Client: A histidine sits in a loop at the end of a strand on my target, FixH protein from Siphonobacter aquaeclarae. How does my nanobody meet that site?

The target sequence is: MSRRYLKRVMNYLPHQHTLTIALPTALKKGELVCHHLTQKYQDFKVSLARVPNSLVRLTTEHMASGRWLVQVFWTDGDREYFLEEELMIRG

The starting nanobody is: QVQLVESGGGSAQPGGSLRLSCAVSGSISNAAAIGWFRQAPGKQRELVARIAILPGTINYADSVKGRFTISRDNGWNTVYLQSNSLKPEDSAVYYCNVKNLVETPEEPYDYWGQGTQVTVSS

Predicted complex (target, then binder):
Amino acid sequence: MSRRYLKRVMNYLPHQHTLTIALPTALKKGELVCHHLTQKYQDFKVSLARVPNSLVRLTTEHMASGRWLVQVFWTDGDREYFLEEELMIRG
Amino acid sequence: QVQLVESGGGSAQPGGSLRLSCAVSGSISNAAAIGWFRQAPGKQRELVARIAILPGTINYADSVKGRFTISRDNGWNTVYLQSNSLKPEDSAVYYCNVKNLVETPEEPYDYWGQGTQVTVSS
Repeated sequence: MSRRYLKRVMNYLPHQHTLTIALPTALKKGELVCHHLTQKYQDFKVSLARVPNSLVRLTTEHMASGRWLVQVFWTDGDREYFLEEELMIRG
Repeated sequence: QVQLVESGGGSAQPGGSLRLSCAVSGSISNAAAIGWFRQAPGKQRELVARIAILPGTINYADSVKGRFTISRDNGWNTVYLQSNSLKPEDSAVYYCNVKNLVETPEEPYDYWGQGTQVTVSS
């Protein structure tokens, strides 16, 4: 059984306009990609570097309401990783 | 990584105008918004005007709507605040701000300039 069935990686805090992302490994280099599932022109990405404690906070203040797919691609220097979650953003 | 330098502050009479400029250096590829805040003595820093980079939405504080205009050049090298119909209550230090999309140990949410003083006489 995969460990991702047992652990939440992303925690959305709508009153704080914040999505917290707790990666299972350190991030040396990576990319956060956010897809709006009905309005592709809303899509964006963020370059990430040197996140040793594996915590990233994304502001949602300017994200449109609706369903989003949030993807993280990264390496710890040895292996490459990928995680994704669907979220409902309350705008 | 981002440096912001404000200019254009000074003294004005009530009803006068000032044009503030923010020189932006460094990469803003991860920026969510660029704008202006102000802080009067004894008060908390407050938003004045902001451009969200995607989708380009502009927001103004209610106290400046119709009087102040935020703009930028095509390359985001300079962001301006045209401040018309100035009032004594507009007196404050004005700060340029870049808000990043993410905060990490290596990247703060906010970059700030040094500020420029605007003083409107009574």

Consultant: All structures and binding verdicts here come from computation, not measurement. Numbering runs sequentially along each chain, without an antibody scheme. That histidine, His62, touches the binder's Ala33 in CDR1 and Arg50 and Ala52 in CDR2. CDR3 lies along the target's Arg57 to Thr59, pairing backbone to backbone, and covers its Phe44, Val46 and Val56. Each variant is built on the best design so far and compared with it.

Client: What happens with tryptophan in place of Leu101, in CDR3?

Consultant: Predicted binding is stronger. Leucine touches the target's Phe44 and Val46 and makes a backbone hydrogen bond with Thr59. Tryptophan keeps these and also reaches Leu58, His62 and Met63, so its broad ring probably fills a largely hydrophobic patch better. This mutation is carried forward.

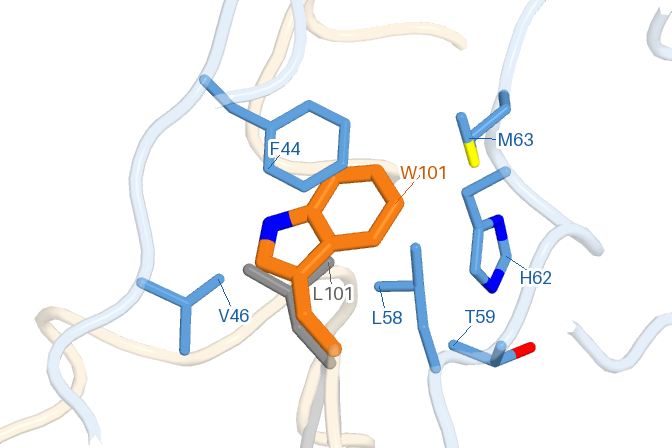
Tryptophan in place of Leu101 near Phe44, Val46, Leu58, His62 and Met63, with the old side chain gray, the new one orange and target residues blue. Here and below, any dashes link polar atoms that lie close in one sampled model; some don't hold up in repeat predictions, and the text doesn't count them.

Client: And serine in place of Glu103, further along CDR3?

Consultant: The modelled interface improves greatly. Serine gives up the salt bridge to the target's Arg57 but keeps the backbone hydrogen bond with it, while the binder's Lys99 gains a salt bridge to Glu61. A shorter polar side chain may let the loop settle better. Serine stays.

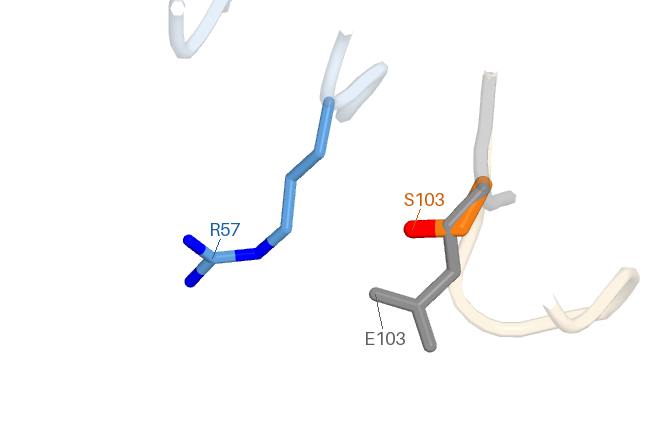
Serine in place of Glu103, beside the target's Arg57.

Client: What about serine in place of the neighbouring Thr104?

Consultant: The predicted effect is strongly negative. Threonine rests against the target's Val51 and Val56, whereas serine makes no lasting contact. The missing methyl group seems to matter between those valines, and new contacts elsewhere do not compensate.

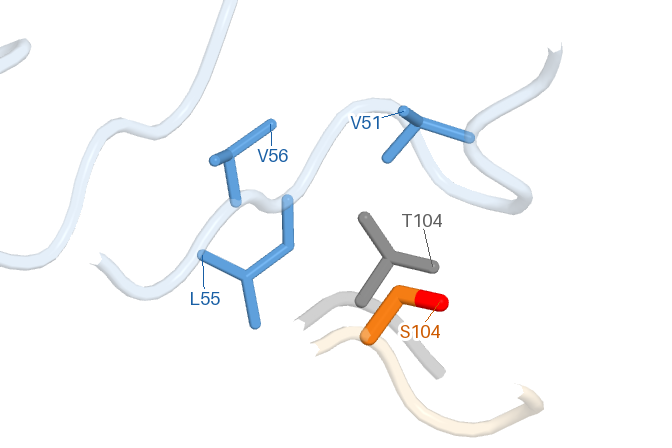
Serine in place of Thr104, near the target's Val51, Leu55 and Val56.

Client: Suppose I combine tyrosine in place of Leu54, in CDR2, with glutamine in place of Glu106, in CDR3?

Consultant: The pair is expected to reduce affinity. Leucine only grazes the target, while tyrosine lies against its Tyr41 and Gln42 and hydrogen-bonds to the Tyr41 backbone. Glutamine touches the target's Pro52, as glutamate does. These contacts do not explain the loss, and neither mutation can be singled out.

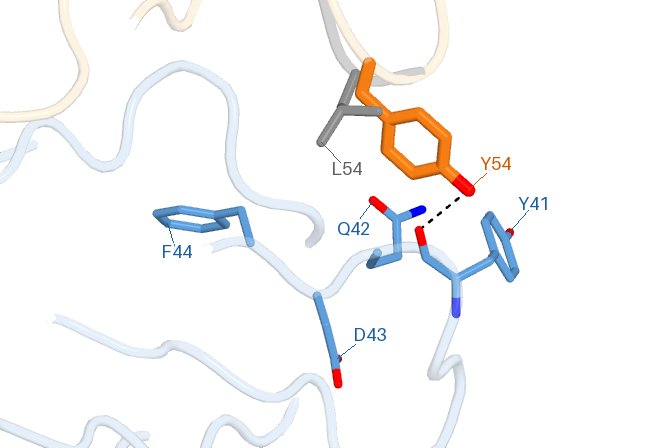
Tyrosine in place of Leu54, with the target's Tyr41, Gln42, Asp43 and Phe44.

Client: How does alanine in place of Ser103 fare?

Consultant: Predicted binding is weaker. The backbone bond to the target's Arg57 survives, but the binder's Thr104 loses contact with Val56. Small size alone appears insufficient, and serine's polarity may help position the loop.

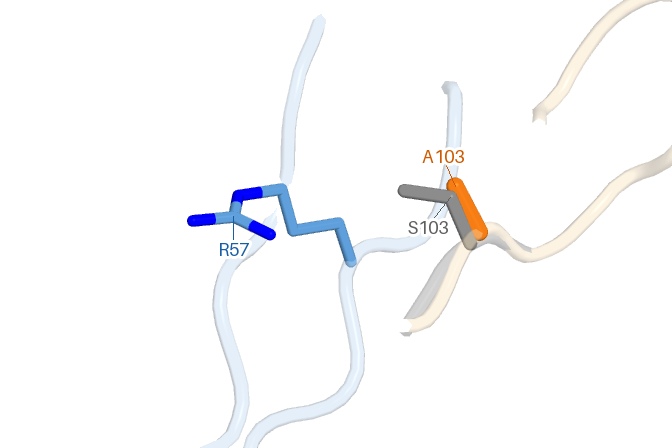
Alanine in place of Ser103, next to the target's Arg57.

Client: What does glutamine in place of Lys99, in CDR3, do?

Consultant: The modelled interface deteriorates sharply. Lysine leans on the target's Thr59 and forms a salt bridge with Glu61. Glutamine trades those for hydrogen bonds to Glu61 and His62, apparently a poor substitute for a long, positively charged side chain.

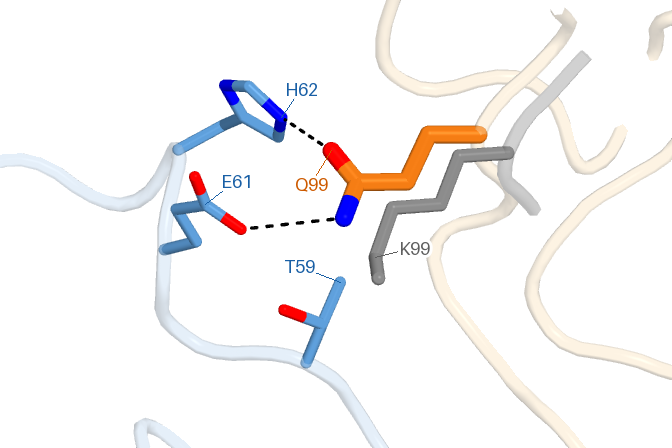
Glutamine in place of Lys99, near the target's Thr59, Glu61 and His62.

Client: And threonine in place of Glu106?

Consultant: Predicted binding is essentially unchanged. Both residues touch the target's Pro52, and threonine adds a hydrogen bond to the backbone of the target's Arg50 without evident benefit. The negative charge seems dispensable, but the mutation is not adopted.

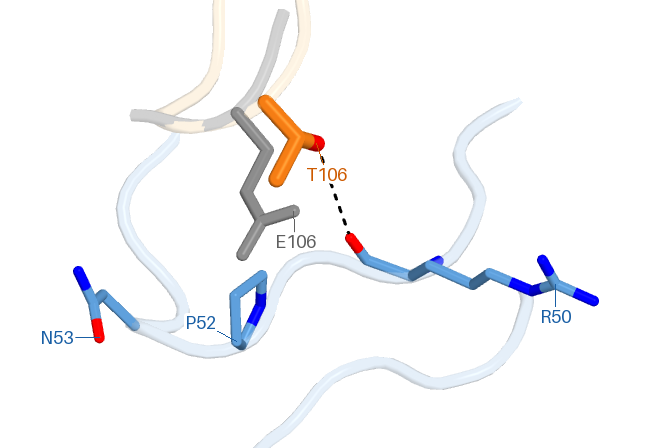
Threonine in place of Glu106, with the target's Arg50, Pro52 and Asn53.

Client: What of serine in place of Ala52, in CDR2, together with phenylalanine in place of Trp101?

Consultant: The predicted effect is negative. Serine hydrogen-bonds to the target's His62, which alanine simply rests against. Phenylalanine keeps Phe44, Val46, Leu58 and the backbone bond to Thr59, but falls short of His62 and Met63. That shorter reach could be responsible, though this variant cannot separate the mutations.

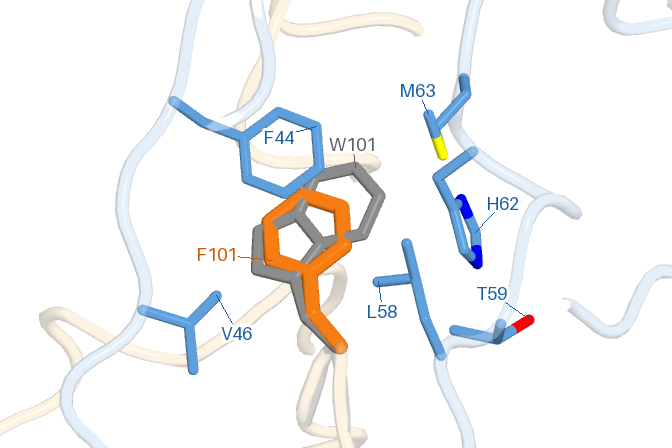
Phenylalanine in place of Trp101, among the target's Phe44, Val46, Leu58, His62 and Met63.

Client: Then phenylalanine in place of Trp101 by itself?

Consultant: Predicted binding is much weaker. No reliable bound arrangement emerges, so there are no new contacts to set against tryptophan's. An aromatic ring alone seems insufficient. Serine at binder position 52 may soften the loss in the previous variant, but that reading is tentative.

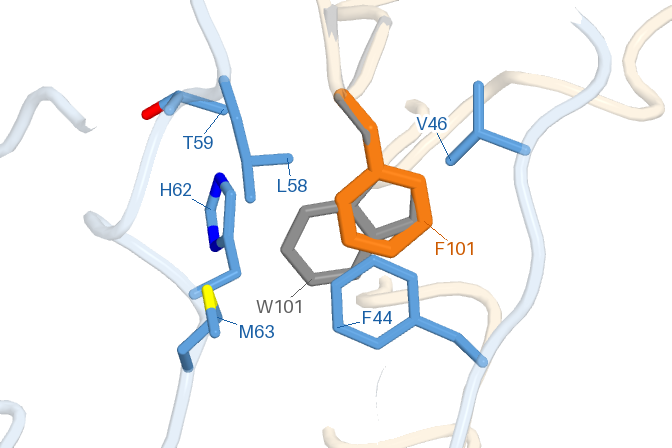
Phenylalanine in place of Trp101 as a single mutation, with the target's Phe44, Val46, Leu58, His62 and Met63.

Client: How about serine in place of Asn30, in CDR1, plus methionine in place of Ser103?

Consultant: Together they are expected to reduce affinity substantially. Asparagine contacts the target's Val46 and Ser47 and hydrogen-bonds to the Ser47 backbone, whereas serine just brushes Val46. Methionine keeps the backbone bond to Arg57, but the binder's Thr104 leaves Val51 and Val56. Either mutation could be at fault.

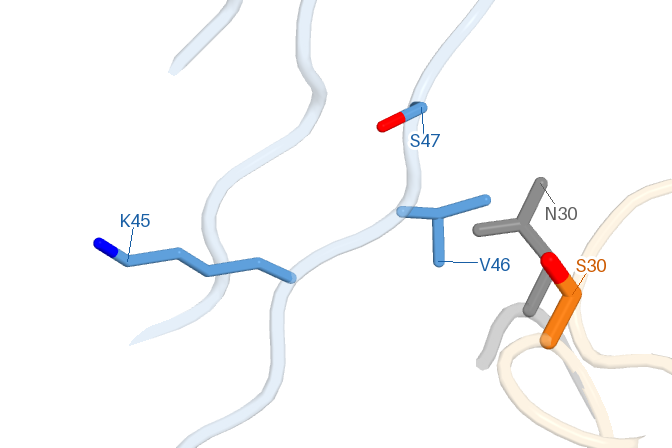
Serine in place of Asn30, beside the target's Lys45, Val46 and Ser47.

Client: What follows from glycine in place of Ala33?

Consultant: The modelled interface deteriorates markedly. Alanine's methyl group sits against the target's His62, and glycine keeps no stable contact. The binder's Lys99 also loses Thr59 and Glu61, suggesting that the methyl, or alanine's stiffer backbone, supports this whole corner.

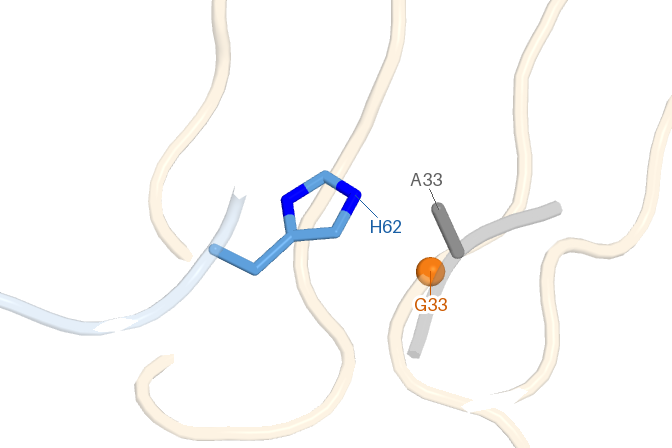
Glycine in place of Ala33, near the target's His62.

Client: And glutamate in place of Lys99?

Consultant: This has a large negative predicted effect. A hydrogen bond to the target's His62 replaces the Thr59 contact and the Glu61 salt bridge, and the binder's Asn30 lets go of Ser47. Glutamate probably repels Glu61, and like glutamine it lacks lysine's reach and positive charge.

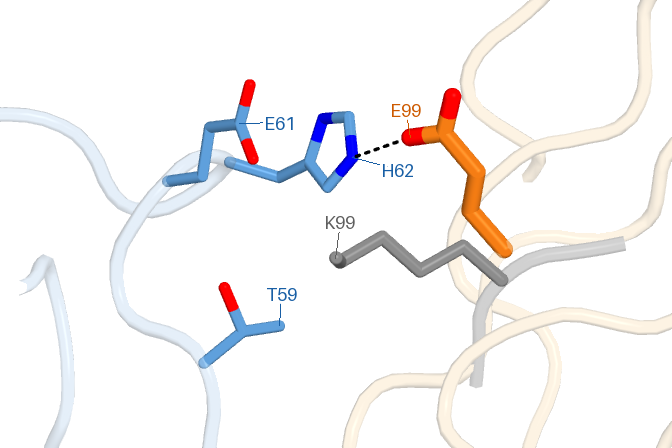
Glutamate in place of Lys99, with the target's Thr59, Glu61 and His62.

Client: What if I pair phenylalanine in place of Asn30 with arginine in place of Ser103?

Consultant: Predicted binding is far weaker, and the complex cannot be modelled with confidence. Phenylalanine has no side-chain group to make asparagine's hydrogen bond to the target's Ser47, and arginine would bring bulk and like charge near Arg57. Both explanations are conjecture.

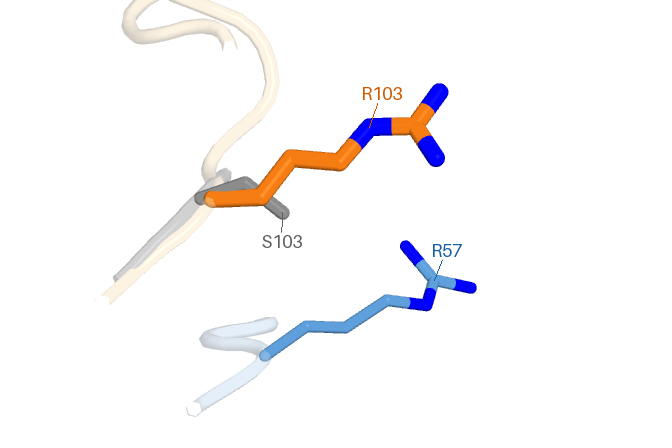
Arginine in place of Ser103, by the target's Arg57.

Client: And valine in place of Glu106 with phenylalanine in place of Tyr109, both in CDR3?

Consultant: This variant is expected to enhance affinity. Phenylalanine lies across the target's Arg57, Leu58 and Thr59 as tyrosine does, minus the hydrogen bond to the Thr59 backbone. Valine only skims Pro52 and its neighbours, while the binder's Pro105 shifts from Asn53 to Pro52. Burying fewer polar groups may help, but the contacts give no clear reason, and neither mutation alone can take the credit. Both are carried forward.

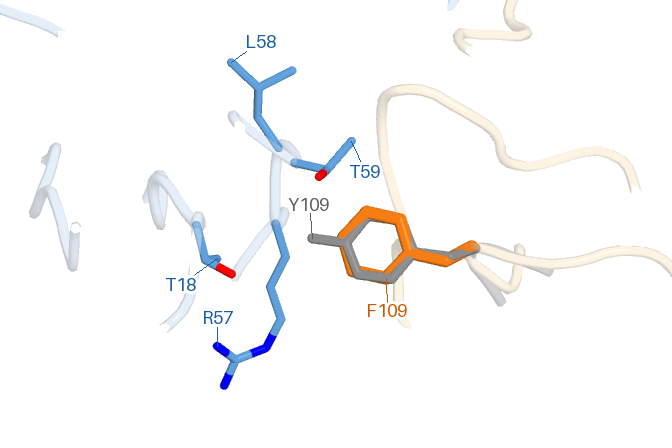
Phenylalanine in place of Tyr109, with the target's Thr18, Arg57, Leu58 and Thr59.

Client: What does leucine in place of Trp101 do in this setting?

Consultant: The modelled interface deteriorates. Leucine keeps the target's Phe44 and Val46 and the backbone bond to Thr59, but gives up Leu58, His62 and Met63. The binder's Ala32 and Arg50 also lose contact with His62. Again, the patch seems to suit the larger ring.

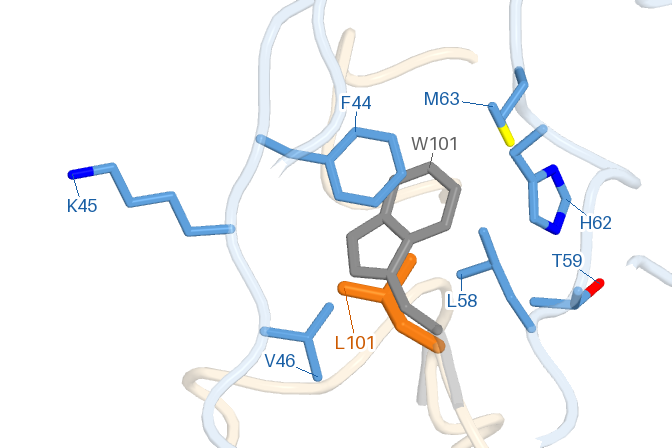
Leucine in place of Trp101, among the target's Phe44, Val46, Leu58, His62 and Met63.

Client: What about lysine in place of Ala32, in CDR1, and lysine in place of Leu54?

Consultant: The predicted effect is strongly negative. Ala32 touches the target's His62, whereas Lys32 contacts Thr59 and hydrogen-bonds to the Glu61 backbone. Position 54 remains marginal. The binder's Ala33 and Arg50 both lose His62, and the salt bridge from Arg50 to Glu61 breaks. Crowding around the histidine is plausible, though neither lysine is examined alone.

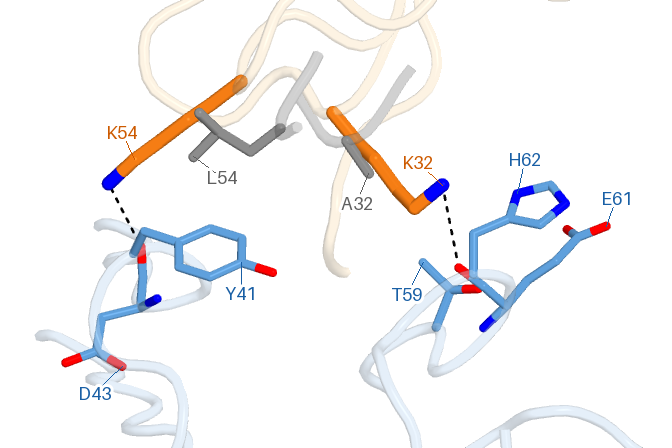
Lysines in place of Ala32 and Leu54, near the target's Tyr41, Asp43, Thr59, Glu61 and His62.

Client: And valine in place of Ala52 with aspartate in place of Ser103?

Consultant: The modelled interface holds about level. Valine sits more firmly on the target's His62 than alanine does, and aspartate adds a salt bridge with Arg57 to the backbone bond. However, the binder's Ala32 loses His62 and Lys99 loses its bridge to Glu61. Gains and losses may cancel, and the best design so far stands.

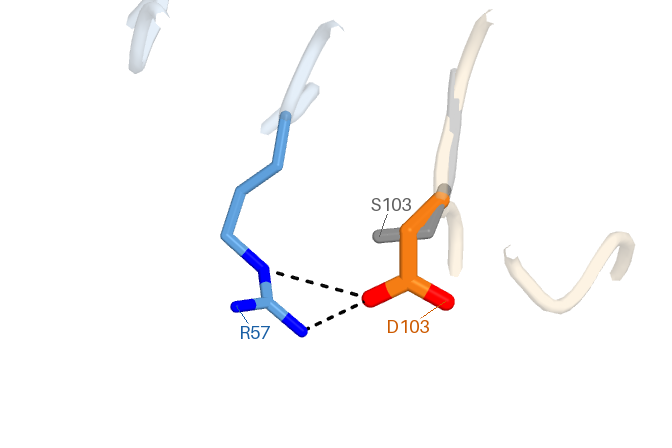
Aspartate in place of Ser103, beside the target's Arg57.

Client: Which design comes out best overall?

Consultant: The one with tryptophan in place of Leu101, serine in place of Glu103, valine in place of Glu106 and phenylalanine in place of Tyr109. Its predicted binding is far stronger than the starting design's, and its interface is modelled with confidence.

Its sequence is: QVQLVESGGGSAQPGGSLRLSCAVSGSISNAAAIGWFRQAPGKQRELVARIAILPGTINYADSVKGRFTISRDNGWNTVYLQSNSLKPEDSAVYYCNVKNWVSTPVEPFDYWGQGTQVTVSS

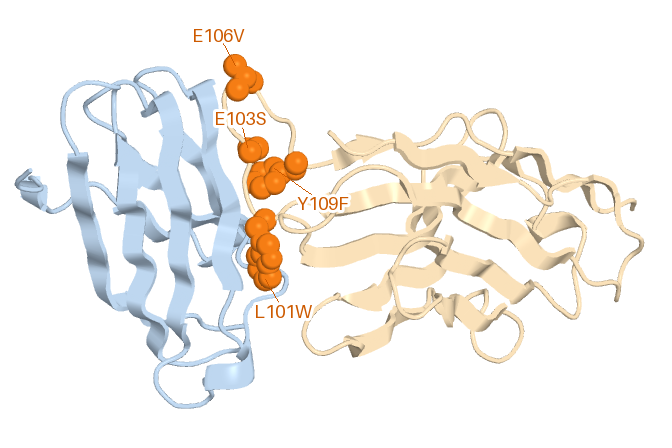
The whole final complex, with the target pale blue, the binder pale orange and side chains that differ from the start as orange spheres.

Client: So what does this target want from a binder?

Consultant: The predictions favor a CDR3 that pairs with the backbone of the target's Arg57 and Thr59. They favor tryptophan at binder position 101, spanning Phe44, Val46, Leu58, His62 and Met63, and threonine at 104, against Val51 and Val56. Position 103 prefers a short polar residue, namely serine, with aspartate tolerated alongside valine at 52. Lysine at 99 and arginine at 50 complement the target's Glu61, and alanine at 33 fits against His62. Valine at 106 and phenylalanine at 109 are favored as a pair. Asparagine at 30 and alanine at 32 seem worth keeping, though that evidence comes only from combined mutations.

The predictions argue against shrinking binder positions 33, 101 or 104, removing the positive charge at 99 and, less certainly, placing long side chains at 32 or 103. They also discourage adding hydrogen bonds or salt bridges at the expense of close packing around the target's His62 and its hydrophobic strands.